Changes to a nanobody against a putative trypanosomatid calpain-like peptidase

The surface covered by the binder consisted of neighbouring strands and their adjoining loops, with aromatic side chains lying among charged and polar ones. It belonged to a putative calpain-like cysteine peptidase from Trypanosomatidae, possibly represented here by a single domain. The binder was a nanobody of 117 residues.

Target sequence: MGGSNSTNRKIIYKNGRPTFKGDEVVKGFERDNGLLFRIVKRKKGHQTWAFYNDTTQYNMRINVTFAAGCELTALGHTKVVKGERGEWVATVVVMPGKTEMFVEGKIEGFKSNMDAYPVMSDGNGNRLAAGGAVAN

Starting nanobody sequence: QVQLQESGGGLVQPGGSLRLSCAASGSVSSGYSMGWYRQAPGKQREPVAISFRDGSTNYAEPVKGRFTISRDNAQNKVYLQMNSLKPEDTAVYYCWLFDTGSEEFSWGQGTQVTVSS

Co-folded model of the target and the binder:
């Protein structure tokens, strides 16, 4: 009973649902319903991460630095670069309403940065050649 | 609360250059993204350039290669260097900021850029 922490309790999505089901959901931001959600599936020392953007107006730029001891495979549209000290830097942009598969592997330590920026729209809610398509 | 002040707009001939500035003041947290949107007469507001908190940048397709965004974190300022200006660049240019600490979005009042012979 009660394996969840306070950050993933009572997750309420307002604008859709993620297309990836995991064991844990962590809010990306404190305001509103969390806006952005990290979804983690765990199996015997292995993790799979995805991000779901529950907004209609923001692109989400996600940059995570993983400790050198991690063993990672990039998923989806994620770009992974190895640093000079052996760390891994993974980056993805998640457009409104989308779920992006991020990474999988052995994950020990990490530090994340998440940025939101407005999408390009025509005022009718139609997403134009989205800001995320501009060199993410 | 964060307040944004744009400057540097004006009238310039096609092919010319301008440099816009935006200063953020007030309760700015240690982490934020800043950038520029623009709105031409009768058109929707559209993104121009973004400077993320980690120093990376992003540009809208129509301005790539002509505009450069840069940032002075010590002064909480962002700049937009606009080269090879075209009449289509005529717009009100708005500075914006997303503060990751407060998770709030702020806009400036705008500065007019007019590209005309």
């Amino acid at each position: 009973m009660g394996g969840s922490n306070s950050t993933n309790r009572k997750i309420i999505y307002k604008n859709g649902r993620p297309t990836f089901k995991g064991d844990e959901v962590v809010k990306g931001f404190e305001r509103d319903n969390g806006l952005l959600f990290r979804i983690v599936k765990r199996k015997k020392g292995h993790q799979t991460w995805a991000f779901y953007n529950d907004t209609t107006q923001y692109n989400m730029r996600i940059n995570v630095t993983f400790a050198a001891g991690c063993e990672l495979t990039a998923l989806g549209h994620t770009k992974v670069v190895k640093g000079e000290r052996g760390e891994w830097v993974a980056t993805v942009v998640v457009m409104p309403g989308k779920t992006e598969m991020f990474v999988e592997g052995k994950i020990e330590g990490f530090k994340s940065n998440m940025d939101a920026y407005p999408v390009m729209s025509d005022g009718n809610g139609n997403r134009l050649a989205a800001g995320g398509a501009v060199a993410n | 609360q964060v307040q944004l002040q744009e400057s540097g707009g004006g009238l310039v001939q096609p092919g010319g250059s301008l440099r816009l500035s935006c200063a953020a003041s007030g309760s700015v947290s240690s982490g934020y993204s800043m950038g520029w949107y623009r709105q031409a007469p009768g058109k929707q507001r559209e993104p121009v350039a973004i400077s993320f908190r980690d120093g990376s940048t992003n540009y809208a397709e129509p301005v790539k290669g002509r505009f450069t965004i840069s940032r002075d974190n010590a002064q909480n300022k962002v700049y937009l260097q606009m080269n090879s200006l075209k009449p289509e660049d005529t717009a009100v240019y708005y500075c914006w900021l997303f503060d990751t600490g407060s998770e709030e979005f702020s806009w400036g009042q705008g500065t007019q850029v007019t590209v005309s012979s």

Residues are numbered sequentially along each chain, not by an antibody scheme. All structures and effects are computational: a prediction, not an assay, decided each outcome. Every round altered the best design so far, called the reference, and was compared with it.

In the first round, binder aspartate 54 was changed to glycine and tyrosine 59 to histidine, both in CDR2. Asp54 had formed a salt bridge with target Arg61, whereas Tyr59 had no lasting contact. The variant was a poorer predicted binder and was set aside. Neither new residue engaged the target, and the nanobody shifted, bringing its framework Tyr37 and Arg45 against target Met120. Loss of the charge pair was the likeliest cause, although the histidine may have contributed.

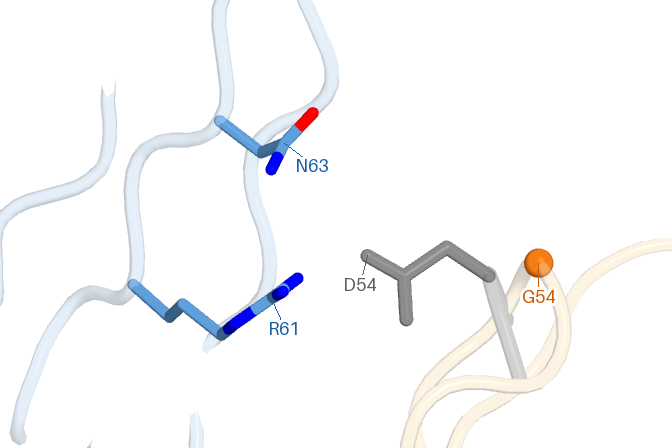
Aspartate 54 to glycine near target Arg61 and Asn63, with the old side chain gray, the new one orange and target residues blue. Dashes in these pictures mark polar contacts in a single prediction; a bond that most other predictions lack is treated as absent in the text.

The second round took binder phenylalanine 52 to tryptophan and aspartate 54 to leucine. Phe52 had rested against target Arg61, Asp115 and Tyr117, beside the salt bridge made by Asp54. Predicted affinity decreased. The nanobody could not be placed reliably, so its new contacts were unknown. Leucine cannot pair with arginine as a carboxylate does, but the larger ring could also have been responsible.

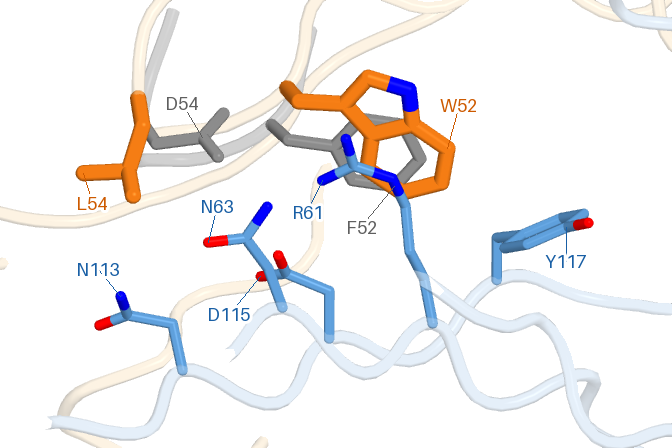
Phenylalanine 52 to tryptophan and aspartate 54 to leucine, with target Arg61, Asp115 and Tyr117.

Next, binder phenylalanine 98 was changed to glutamate. This CDR3 ring had lain against target Phe29 and Ala116. The change was predicted to destabilize the complex severely, and no dependable binding geometry emerged. Glutamate probably suited this site badly because burying a charge among nonpolar groups strips it of water without offering a partner.

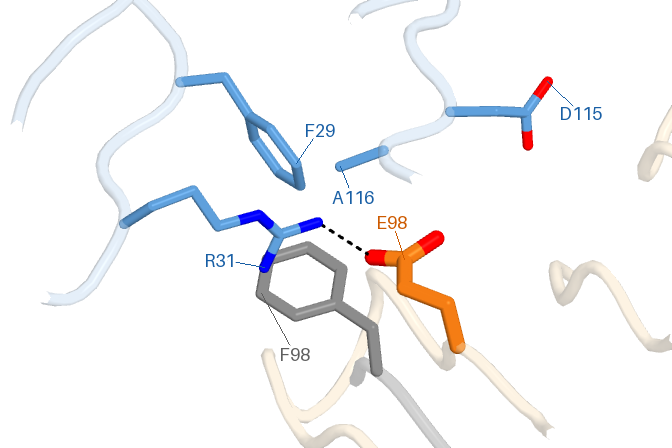
Phenylalanine 98 to glutamate, with target Phe29, Arg31, Asp115 and Ala116.

Round four combined phenylalanine 52 to arginine with serine 56 to glutamine. Both binder residues had met target Arg61, the ring by direct contact and the serine through a hydrogen bond. Predicted affinity was much lower, and the model left the position of the nanobody uncertain. A positive charge beside target Arg61 may have been repelled, and glutamine may have been too long to preserve the hydrogen bond; the effects could not be separated.

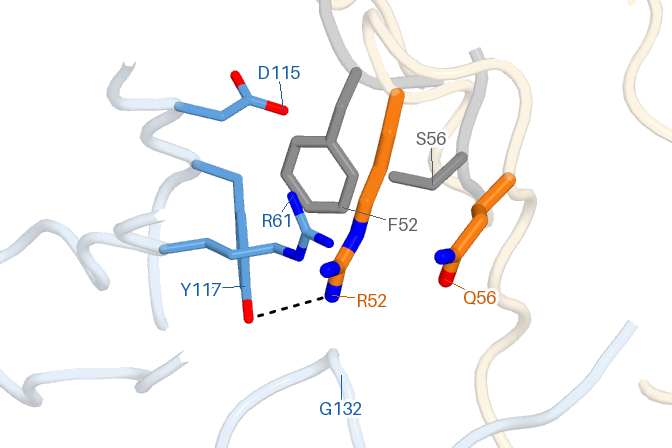
Phenylalanine 52 to arginine and serine 56 to glutamine, with target Arg61, Asp115 and Tyr117.

In round five, glutamate 104 in the binder's CDR3, which had formed a salt bridge with target Arg31, was changed to tyrosine. Predicted affinity was essentially unchanged, and the starting design remained the reference. The tyrosine lay against Arg31 in a shifted complex. Aromatic rings associate well with arginine, so one interaction may have replaced the other, or the salt bridge may have contributed little.

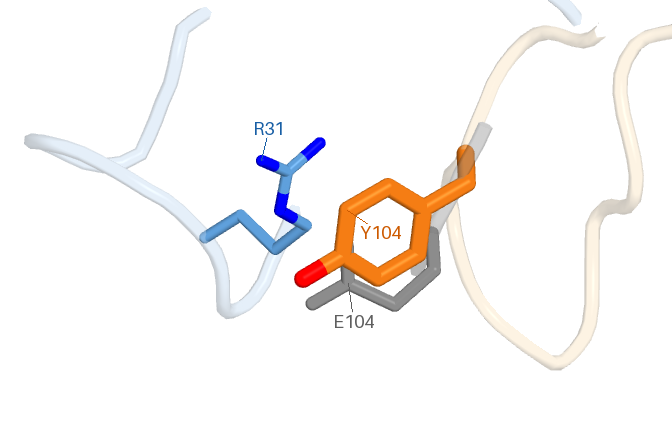
Glutamate 104 to tyrosine beside target Arg31.

The sixth round changed binder phenylalanine 98, the neighbour of target Phe29 and Ala116, to leucine. This design came out behind in the prediction. Leucine still touched Ala116 but no longer reached Phe29, and as the nanobody moved, its Glu103 lost hold of target Phe29 and Glu30. Contacts gained elsewhere did not compensate. Together with the glutamate result, this suggested that nonpolar character helped at position 98, but that the reach of the ring was also needed to hold CDR3 against the target loop.

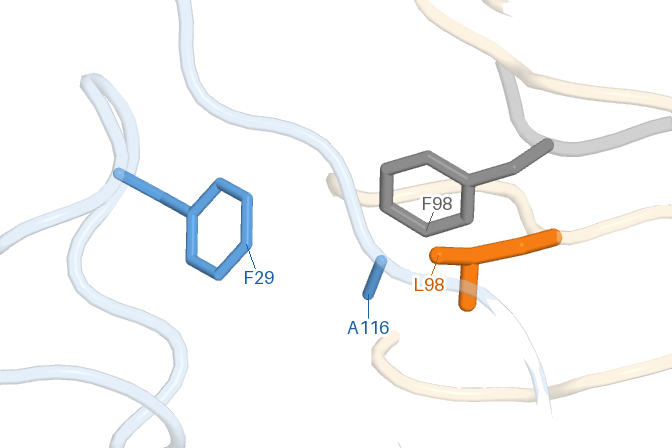
Phenylalanine 98 to leucine, with target Phe29 and Ala116.

Round seven changed arginine 53 to serine in the binder's CDR2. The arginine had only grazed target Asn113 and Asp115. The change was predicted to stabilize the complex, and this design became the reference. Serine formed hydrogen bonds with both residues. Although arginine might seem the natural partner for an aspartate, a short hydroxyl-bearing side chain apparently matched the available space better than a long, flexible one.

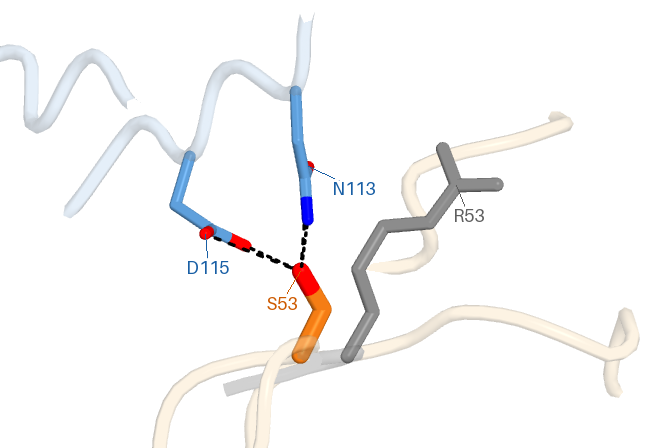
Arginine 53 to serine, with target Asn113 and Asp115.

In the eighth round, binder serine 33 in CDR1 was changed to threonine and phenylalanine 105 in CDR3 to leucine. Ser33 had been hydrogen-bonded to target Asp115, and in the current reference Phe105 touched target Tyr58 and Ala116. Predicted affinity increased, and both changes were carried forward with Ser53. Threonine kept the hydrogen bond while fitting more closely against Asp115, and leucine lay against target Tyr58 and Pro118. In the shifted complex, binder Tyr37 reached target Met120, and binder Phe98 exchanged a contact with Asp115 for one with Tyr58. The added methyl group and the smaller CDR3 side chain may each have improved the fit, but neither was tried alone.

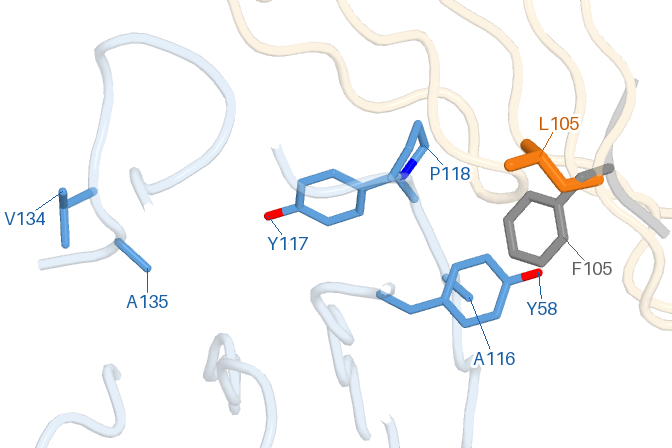
Phenylalanine 105 to leucine, with target Tyr58, Ala116, Tyr117 and Pro118.

Round nine took binder threonine 33 to isoleucine and serine 53 to threonine. Both had been hydrogen-bonded to target Asp115, and Ser53 also to Asn113. The result was a far poorer predicted binder. Thr53 retained the hydrogen bonds of serine, whereas Ile33 touched Asp115 without being able to bond to it. Replacing a hydroxyl with a hydrocarbon beside the carboxylate was the more evident liability, though crowding by Thr53 could not be excluded.

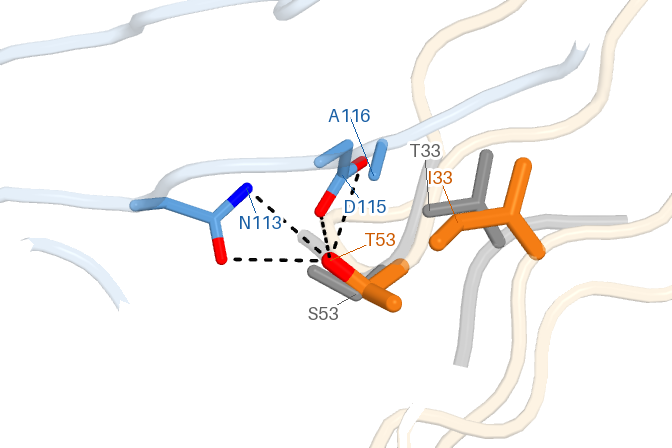
Serine 53 to threonine and threonine 33 to isoleucine, with target Asn113, Asp115 and Ala116.

The tenth round paired phenylalanine 52 to tryptophan with serine 53 to alanine. The binder's ring had contacted target Arg61, Asp115 and Tyr117, and its serine had bonded to Asn113 and Asp115. Predicted affinity was lower. Tryptophan kept the same partners, but alanine lost the hydrogen bonds and merely brushed Asp115, while binder Thr33 sat less snugly against that residue. The missing hydroxyl offered a plausible explanation, although tryptophan had now appeared in two unfavourable pairs and might have shared the cost.

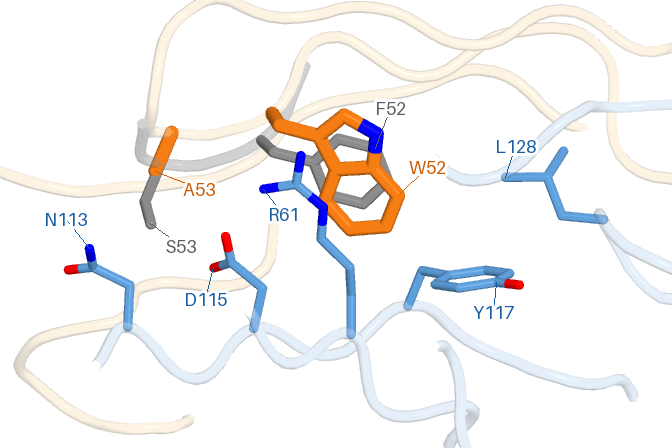
Phenylalanine 52 to tryptophan and serine 53 to alanine, with target Arg61, Asn113, Asp115 and Tyr117.

In round eleven, binder tyrosine 59 was changed to histidine and serine 102 to tryptophan. Tyr59 had no persistent partner on the target, while the backbone of Ser102, in CDR3, was hydrogen-bonded to target Arg31. The pair was predicted to destabilize the complex. Trp102 leaned against Arg31 but the backbone bond disappeared, and His59 remained out of contact. The bulky ring may have disturbed the local shape of CDR3, or the histidine may have acted indirectly.

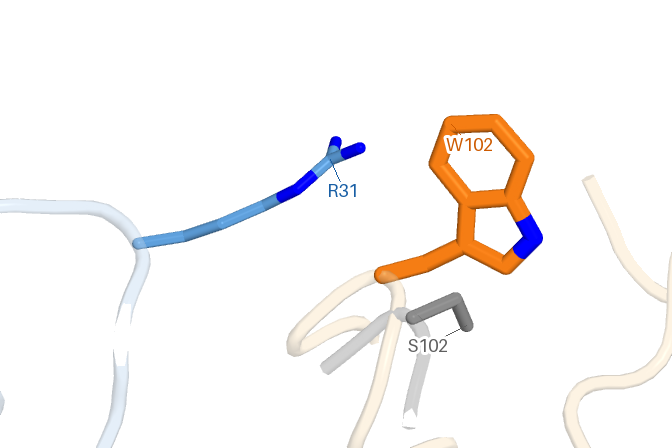
Serine 102 to tryptophan beside target Arg31.

Round twelve changed threonine 100 to aspartate and leucine 105 to asparagine, both in the binder's CDR3. Thr100 had scarcely met target Met114, while Leu105 had nestled against target Tyr58 and Pro118. The variant came out far behind in the prediction. In the shifted complex, Asp100 lay near the like charge of target Asp115, and Asn105 formed a hydrogen bond with Tyr58 in place of the nonpolar contacts. Charge repulsion and the loss of hydrophobic burial were both credible causes.

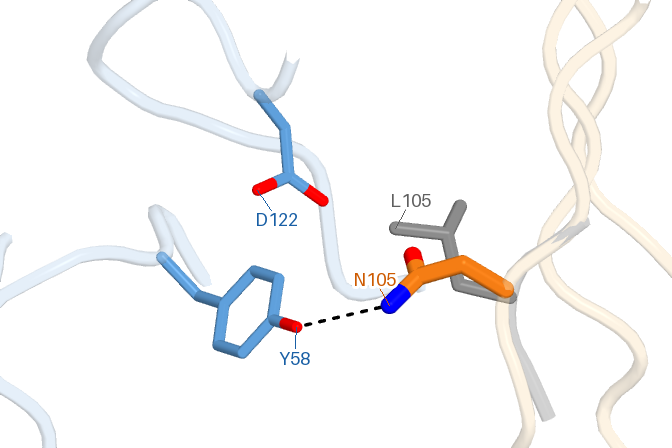
Leucine 105 to asparagine, with target Tyr58 and Asp122 and the old binder superimposed on the new pose.

The thirteenth round changed valine 28 to isoleucine at a binder CDR1 position that had no consistent contact with the target. The prediction showed no clear difference, so the reference stood. Isoleucine likewise stayed clear of the target, which probably explained the neutral result despite some movement of the nanobody.

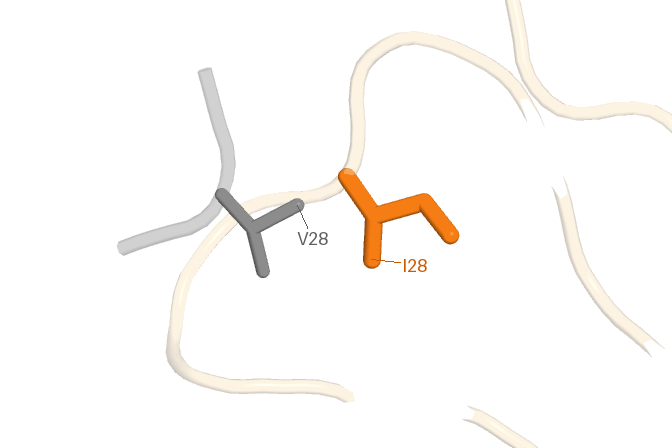
Valine 28 to isoleucine, with no target residue near enough to be drawn.

In round fourteen, binder asparagine 58 in CDR2 was changed to methionine and leucine 105 back to phenylalanine. Asn58 had touched target Ala133, and Leu105 had touched target Tyr58 and Pro118. Predicted affinity decreased. Both new residues made broader contact, methionine with target Tyr117 and Leu128 to Ala130, and phenylalanine with target Tyr58 and Ala116 to Pro118. However, the nanobody shifted, its Tyr37 lost its hydrogen bond and close fit to Pro118, and its Thr33 loosened against Asp115. The larger side chains may have gained their contacts at the expense of more valuable ones.

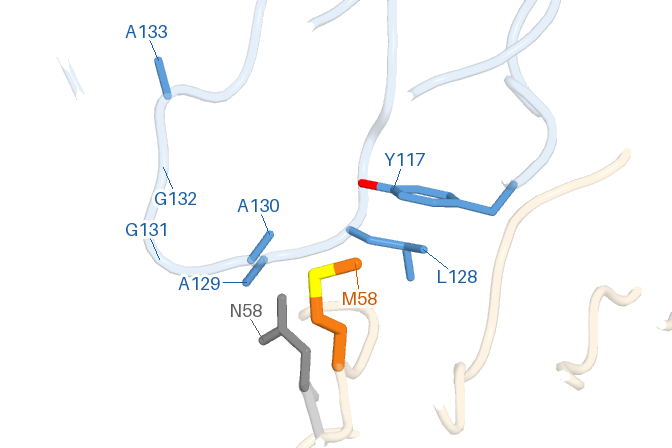
Asparagine 58 to methionine, with target Tyr117 and the stretch from Leu128 to Ala133.

The fifteenth round took binder asparagine 58 to lysine and glutamate 104 to arginine. The former had contacted target Ala133, and the latter had formed a salt bridge with target Arg31. The design came out about level in the prediction and was not adopted. Lys58 formed a hydrogen bond with target Tyr117, while Arg104 was left with only a glancing contact to Arg31. As in round five, the salt bridge appeared dispensable, though a gain from lysine could have masked its loss.

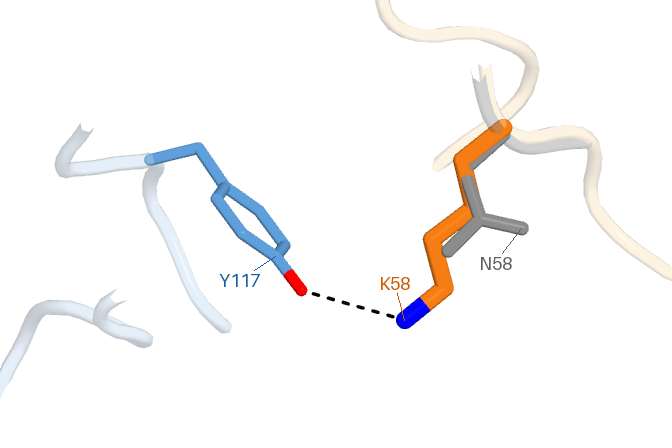
Asparagine 58 to lysine beside target Tyr117, with the old binder superimposed on the new pose.

The best design overall was therefore that of round eight, carrying serine 33 to threonine, arginine 53 to serine and phenylalanine 105 to leucine. It was a far better predicted binder than the starting nanobody, although its interface was modelled with only moderate confidence.

Final nanobody sequence: QVQLQESGGGLVQPGGSLRLSCAASGSVSSGYTMGWYRQAPGKQREPVAISFSDGSTNYAEPVKGRFTISRDNAQNKVYLQMNSLKPEDTAVYYCWLFDTGSEELSWGQGTQVTVSS

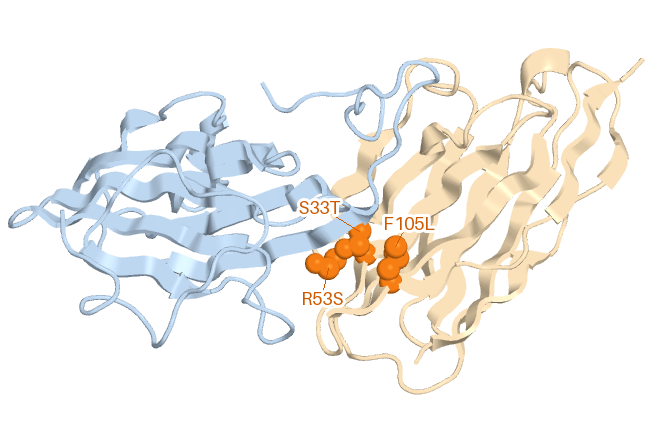
The final complex, with the target pale blue, the binder pale orange and the side chains that differ from the start as orange spheres.

The predictions favoured small hydroxyl-bearing binder residues around target Asp115, with threonine at position 33 and serine at 53, the latter also reaching target Asn113. Near target Arg61, they favoured retaining binder Phe52, Asp54 and Ser56, although these were only changed in pairs. The nonpolar surface of target Phe29, Tyr58, Ala116 and Pro118 was best served by an aromatic ring at binder position 98 and a compact hydrophobic residue at 105. Binder Tyr37 and Trp96 against target Pro118, and Glu103 along the target's Phe29 to Arg31 loop, also carried the modelled interface but were never varied, while positions 28 and 104 appeared tolerant. The predictions argued against placing a charge at position 98 or shrinking its ring and, on the evidence of paired changes, against removing the hydroxyls or adding negative charge near target Asp115, placing positive charge beside target Arg61, or adding bulk that displaced existing contacts.